# Substitutions in an antibody Fv designed against a Dactylosporangium antitoxin-domain protein

The target is the antitoxin Xre/MbcA/ParS-like toxin-binding domain-containing protein from Dactylosporangium, possibly represented here by a single domain.

Target sequence: MTVGVLSTSGIDRCVALLGEELTAYIAGAASVGEFHRWRTDRVRWSQFAVRIQGAVEVADTFARANRLGAAAGWLREVGAAGVAGRSPARLLREATGDTFKRVLDSAERFTRR

Starting Fv, with heavy (HC) and light (LC) chains each numbered sequentially: VH: QVQLVQSGAEVKKPGSSVKVSCKASGGTFSESRYSWVRQAPGQGLEWMGWIFPFDGFTNYAQKFQGRVIITADESSNTAYMELNSLKSEDTAVYYCAKTPSPEEAGPDYSGMSALYIWGQGTMVTVSS VL: DIVLTQTPLSLPVSLGDQASISCRSSQSLDEFFEFNYLHWYLQKPGQSPKLLIYKISNRASGVPDRFSGSGSGTDFTLKISRVEAEDLGVYFCSQKSPSGRYTFGAGTKLELK

Every structure, and every gain, loss or lack of change described here, is computed rather than measured.

## CDR-H2 and the light-chain loops

The first trial combines HC F54→L in CDR-H2 with LC K96→R in CDR-L3. HC F54 lies against target F110 and R113 and has a backbone hydrogen bond with R113, while LC K96 only grazes target E77. Predicted binding is weaker than for the starting design, which remains the running best. The model cannot place the variant reliably, so there are no new contacts to interpret, and this trial alone cannot separate the two substitutions.

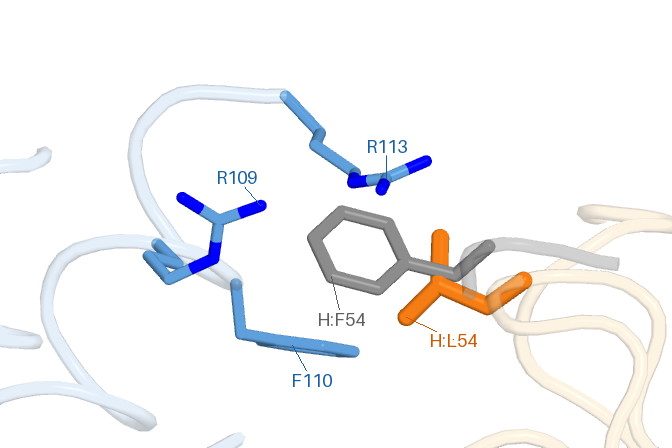
HC F54→L beside target R109, F110 and R113, with the old side chain in gray, the new one in orange and target residues in blue. Dashes in these pictures mark polar contacts in a single prediction; the text goes by what most predictions agree on, which may be fewer bonds.

LC F33→E, in CDR-L1, replaces a ring that makes only glancing contact with target Y25. The modelled interaction is essentially unchanged, and the substitution is not kept. Glutamate brushes Y25 just as lightly. The position is probably peripheral enough to accept either an aromatic or an acidic side chain.

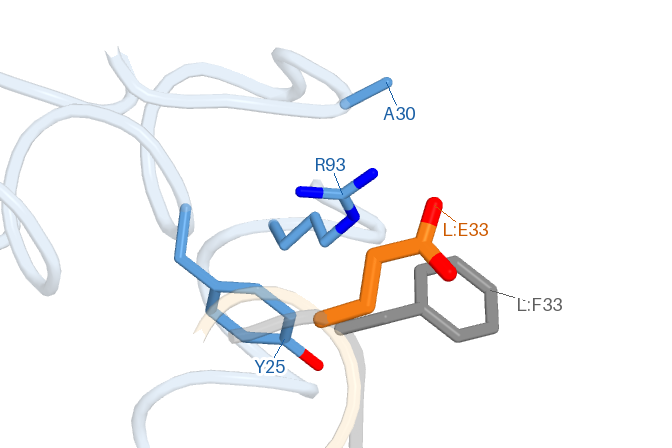
LC F33→E with target Y25, A30 and R93.

## The heavy chain around target R67 and F110

In CDR-H3, HC E103→Y exchanges a glutamate that forms a salt bridge with target R67 and rests against target A70. The substitution is predicted to diminish binding sharply and is discarded. No dependable arrangement of the complex emerges. A plausible reason is that tyrosine cannot balance the charge of R67 and brings a bulky ring to a spot that accommodated a slimmer chain.

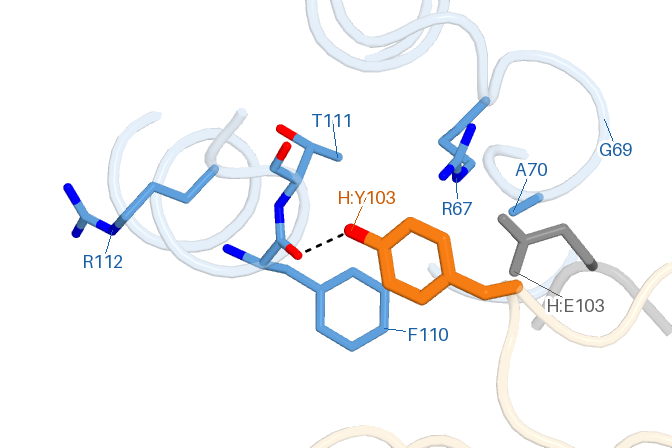
HC E103→Y with target R67, G69, A70 and F110 among the surrounding residues.

The next trial makes HC F54→L alone, again altering the residue that contacts target F110 and R113. By the model, this variant is far less likely to bind, and the starting design stands. Its placement is again uncertain, but this time the loss can be assigned to position 54. Leucine is hydrophobic yet lacks a flat aromatic face, which may be what the target's phenylalanine and arginine favor.

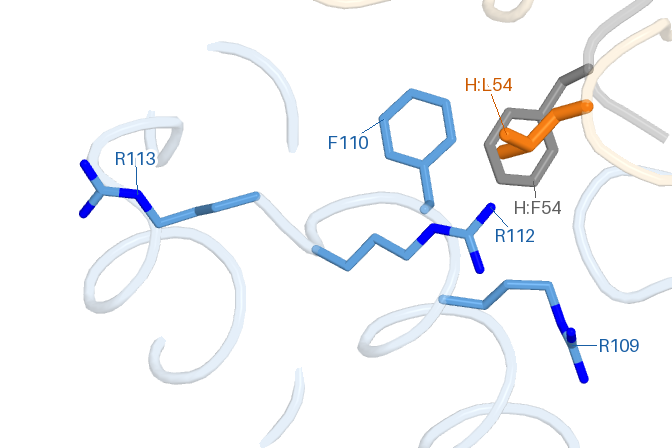
HC F54→L with target R109, F110, R112 and R113.

## CDR-L1 and the loop from target E77 to G85

LC E34→D shortens an acidic CDR-L1 residue that has no persistent contact with the target. The modelled interaction gets stronger, and this design becomes the running best. Aspartate makes no lasting contact either, so the contacts do not explain the gain. An effect on the shape of CDR-L1 is possible but unproven.

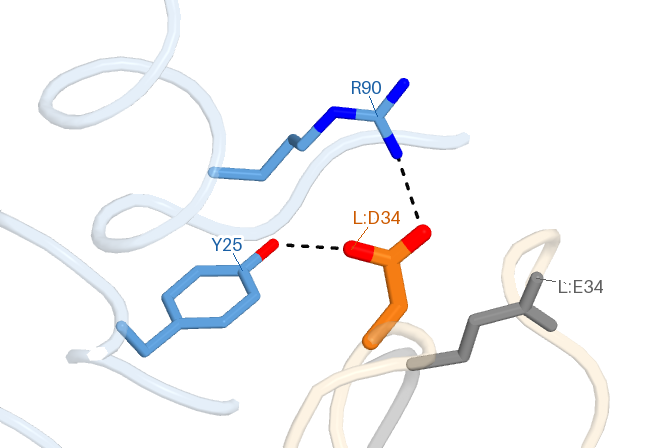
LC E34→D with target Y25 and R90.

HC F57→V, in CDR-H2, changes a ring that in the running best sits on G79 and A84 of a target loop. This is predicted to boost binding and is carried forward. Valine keeps A84 and meets G82 in place of G79. Elsewhere, HC F52 gains contact with target A80, HC F54 with target R109 and HC Y109 with target A72, although HC R33 no longer packs against target E77. The target loop is rich in glycine and alanine, and a smaller side chain may let the heavy chain settle closer to it.

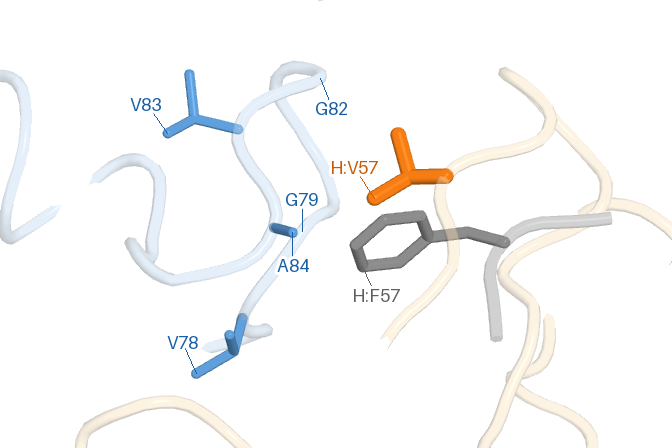
HC F57→V with target V78, G79, G82, V83 and A84.

## The aromatic residues of CDR-H2

HC F52→N and HC F54→V are made together. In the running best, HC F52 covers target G79 and A80, and HC F54 lies on target R109 and F110. Predicted binding is weaker, so neither is retained. HC N52 hydrogen-bonds to the backbone of target G79, while HC V54 reaches R113 but leaves R109 and F110. The new bond apparently fails to repay the loss of aromatic surface, though each substitution's share is unknown.

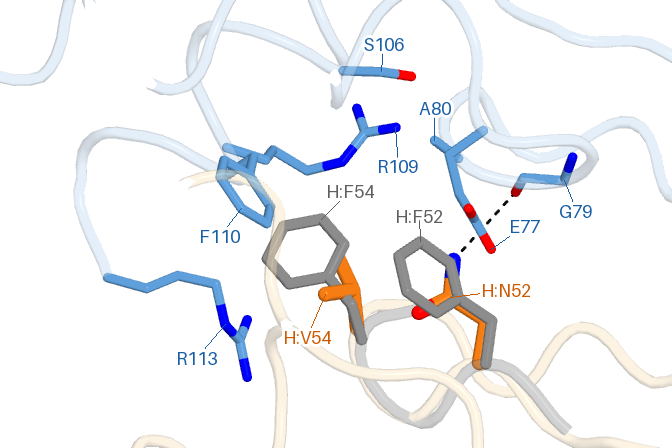
HC F52→N and HC F54→V with target residues including G79, A80, R109, F110 and R113.

HC W50→Y puts a smaller aromatic residue where tryptophan contacts target V78. The change is expected to hurt and is dropped. Tyrosine has no stable contact with the target, and its neighbors lose some of theirs: HC F52 with A80, HC F54 with R109 and HC V57 with G82. The larger indole may both reach V78 and help hold CDR-H2 in position.

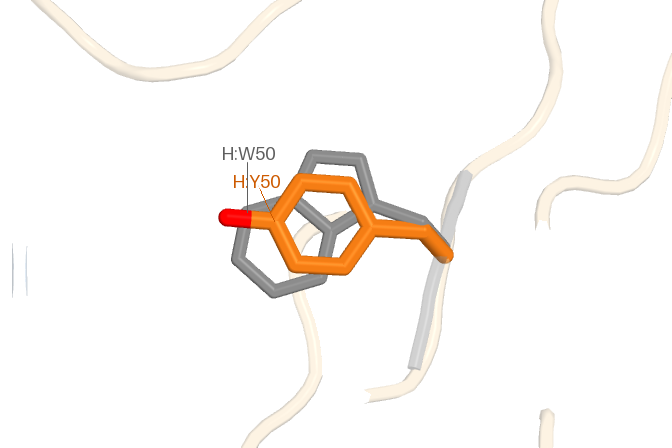
HC W50→Y, with the old binder laid onto the new pose and no target residue close enough to be drawn.

With HC F54→W, the ring lying against target R109 and F110 is enlarged. The modelled interaction gets much weaker, leaving the running best in place. Tryptophan keeps F110 and touches R113, but gives up R109. Taken with the leucine and valine trials, this suggests that the site is sensitive to size and shape, and that neither hydrophobicity nor aromaticity is enough.

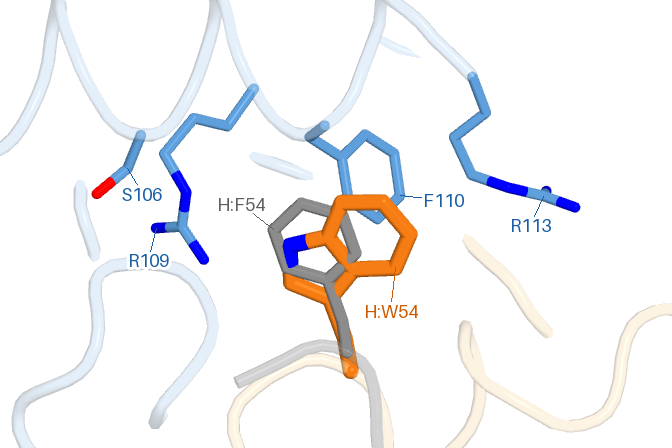
HC F54→W with target S106, R109, F110 and R113.

A further trial pairs HC F54→Y with HC D55→F. The first adds a hydroxyl to the ring on target R109 and F110, and the second replaces an aspartate that skims target A80, G82 and R109. The variant is less likely to bind, by the model, and is set aside. HC Y54 contacts target R109, F110 and R113 and hydrogen-bonds to the R109 backbone, while HC F55 spreads over A80, A81, G82, S106 and R109. HC Y109, however, loses target A72. The added bulk may shift the heavy chain, but neither substitution can be singled out. More local contact evidently need not mean stronger predicted binding.

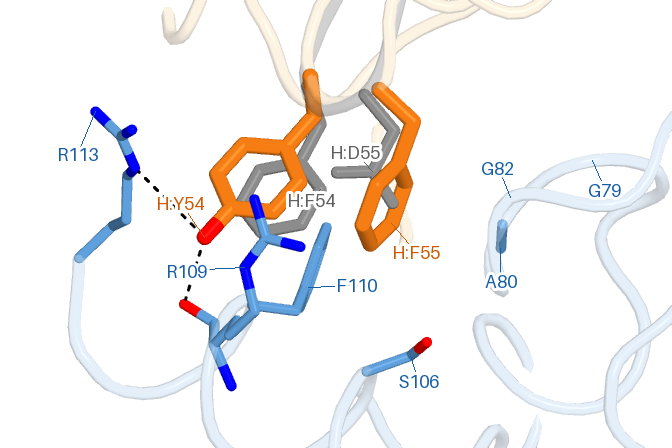
HC F54→Y and HC D55→F with target residues including A80, G82, S106, R109, F110 and R113.

## The target Y25 surface and the backbone of G79 and A80

LC F32→P alters a CDR-L1 ring that sits among target A24 and Y25, in a helix, and A30 and S31, in the following loop. The substitution is predicted to diminish binding and is not adopted. Proline keeps no regular contact with the target. LC F33 now meets target E21, Y25 and S31, while LC F35 loses target A89. The neighboring ring seems to compensate only in part, and proline's constrained backbone may also reshape CDR-L1.

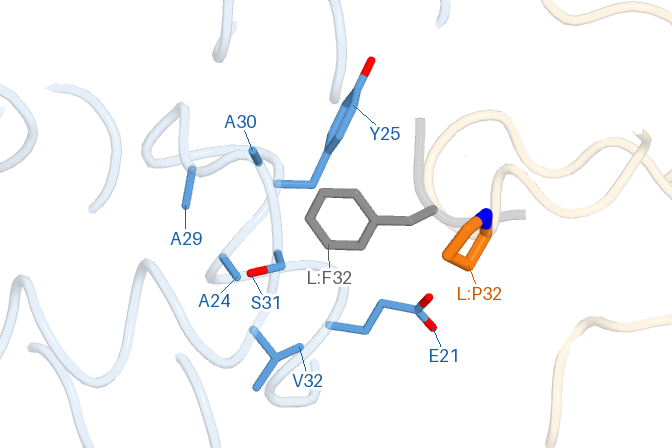
LC F32→P with target E21, A24, Y25, A29, A30, S31 and V32.

HC D55→N is combined with LC S99→D in CDR-L3. Both old residues touch the target only lightly, HC D55 at A80, G82 and R109, and LC S99 at V78, A84 and G85. Predicted binding is stronger, and both substitutions enter the running best. HC N55 hydrogen-bonds to the backbone of target G79 and A80, whereas LC D99 keeps the same faint contacts as serine. An amide can donate hydrogen bonds to backbone carbonyls, which a charged aspartate cannot. This offers a plausible explanation, but neither substitution is tested alone, so the gain belongs to the pair.

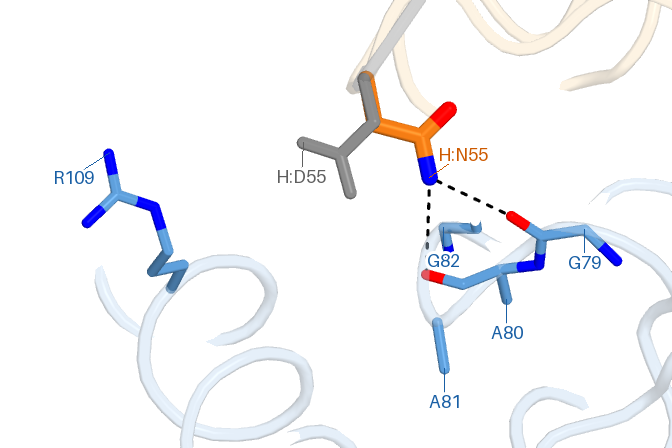
HC D55→N with target G79, A80, A81, G82 and R109.

## CDR-H3

HC S113→N changes a residue with no sustained target contact. Predicted binding stays about level, and serine is retained. Asparagine also stays clear of the target. Farther away, LC F33 comes to rest on target Y25, LC D34 hydrogen-bonds to it, and LC E31 is no longer close to the like charge of target E21. These shifts look favorable but bring no clear net benefit.

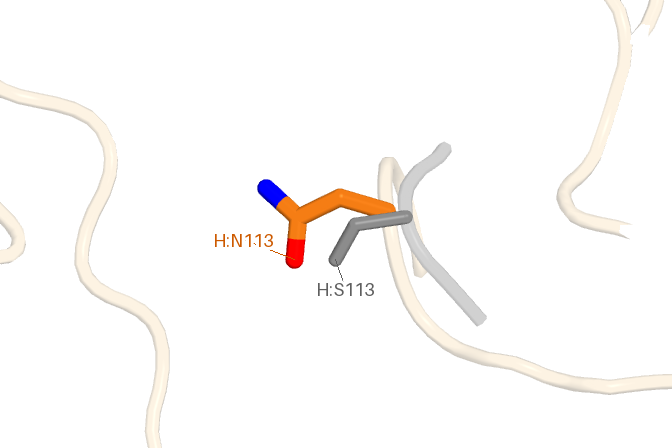
HC S113→N, with no target residue near enough to be drawn.

HC Y109→G removes a side chain that lies against A72 and G73 in a target helix. The change is expected neither to help nor to hurt appreciably, and the running best stands. Glycine only grazes target A72, G73 and R76. Meanwhile, HC F52 gains contact with target E77, and target R76 forms a backbone hydrogen bond with HC D108 and a hydrogen bond with LC Y37. These may offset the missing ring.

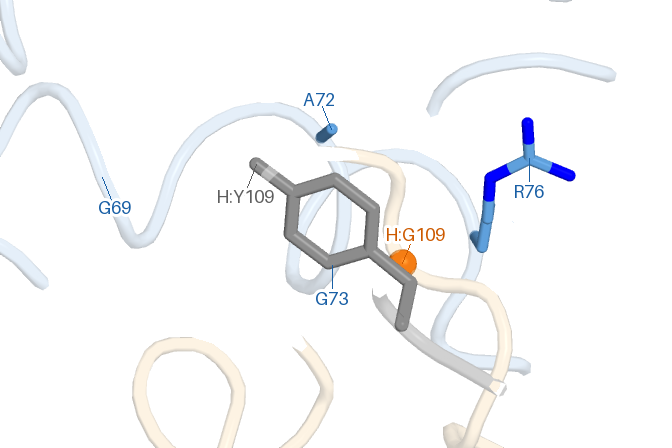
HC Y109→G with target G69, A72, G73 and R76.

## What the predictions favor

The best design overall carries LC E34→D, HC F57→V, HC D55→N and LC S99→D. Its predicted binding is much stronger than that of the starting Fv, and its interface is modelled with confidence.

Final sequence: VH: QVQLVQSGAEVKKPGSSVKVSCKASGGTFSESRYSWVRQAPGQGLEWMGWIFPFNGVTNYAQKFQGRVIITADESSNTAYMELNSLKSEDTAVYYCAKTPSPEEAGPDYSGMSALYIWGQGTMVTVSS VL: DIVLTQTPLSLPVSLGDQASISCRSSQSLDEFFDFNYLHWYLQKPGQSPKLLIYKISNRASGVPDRFSGSGSGTDFTLKISRVEAEDLGVYFCSQKSPDGRYTFGAGTKLELK

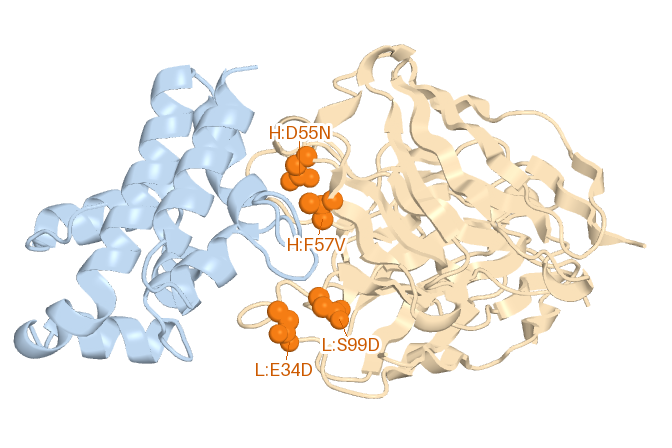
The final complex, with the target in pale blue, the binder in pale orange and side chains that differ from the start as orange spheres.

The predictions favor phenylalanine at HC 54, against target R109, F110 and R113, and at LC 32, on the surface around target Y25. Along the target's glycine-rich loop, they favor tryptophan at HC 50 for V78, a compact valine at HC 57 and, with less certainty, phenylalanine at HC 52 and asparagine at HC 55 alongside LC D99. Glutamate is preferred to tyrosine at HC 103, which starts out paired with target R67, although that salt bridge is not seen in the final model. Aspartate is favored at LC 34, for no evident reason.

Other contacts in the final model are untested. HC E31, R33 and E74 form salt bridges with target R67, E77 and R113, respectively, and HC P102 and LC F35 supply packing near target W74 and Y25. LC 33, HC 109 and HC 113 tolerate the substitutions tried. The predictions argue against resizing the ring at HC 54, shrinking HC W50, placing proline at LC 32 or crowding CDR-H2 with extra aromatic bulk.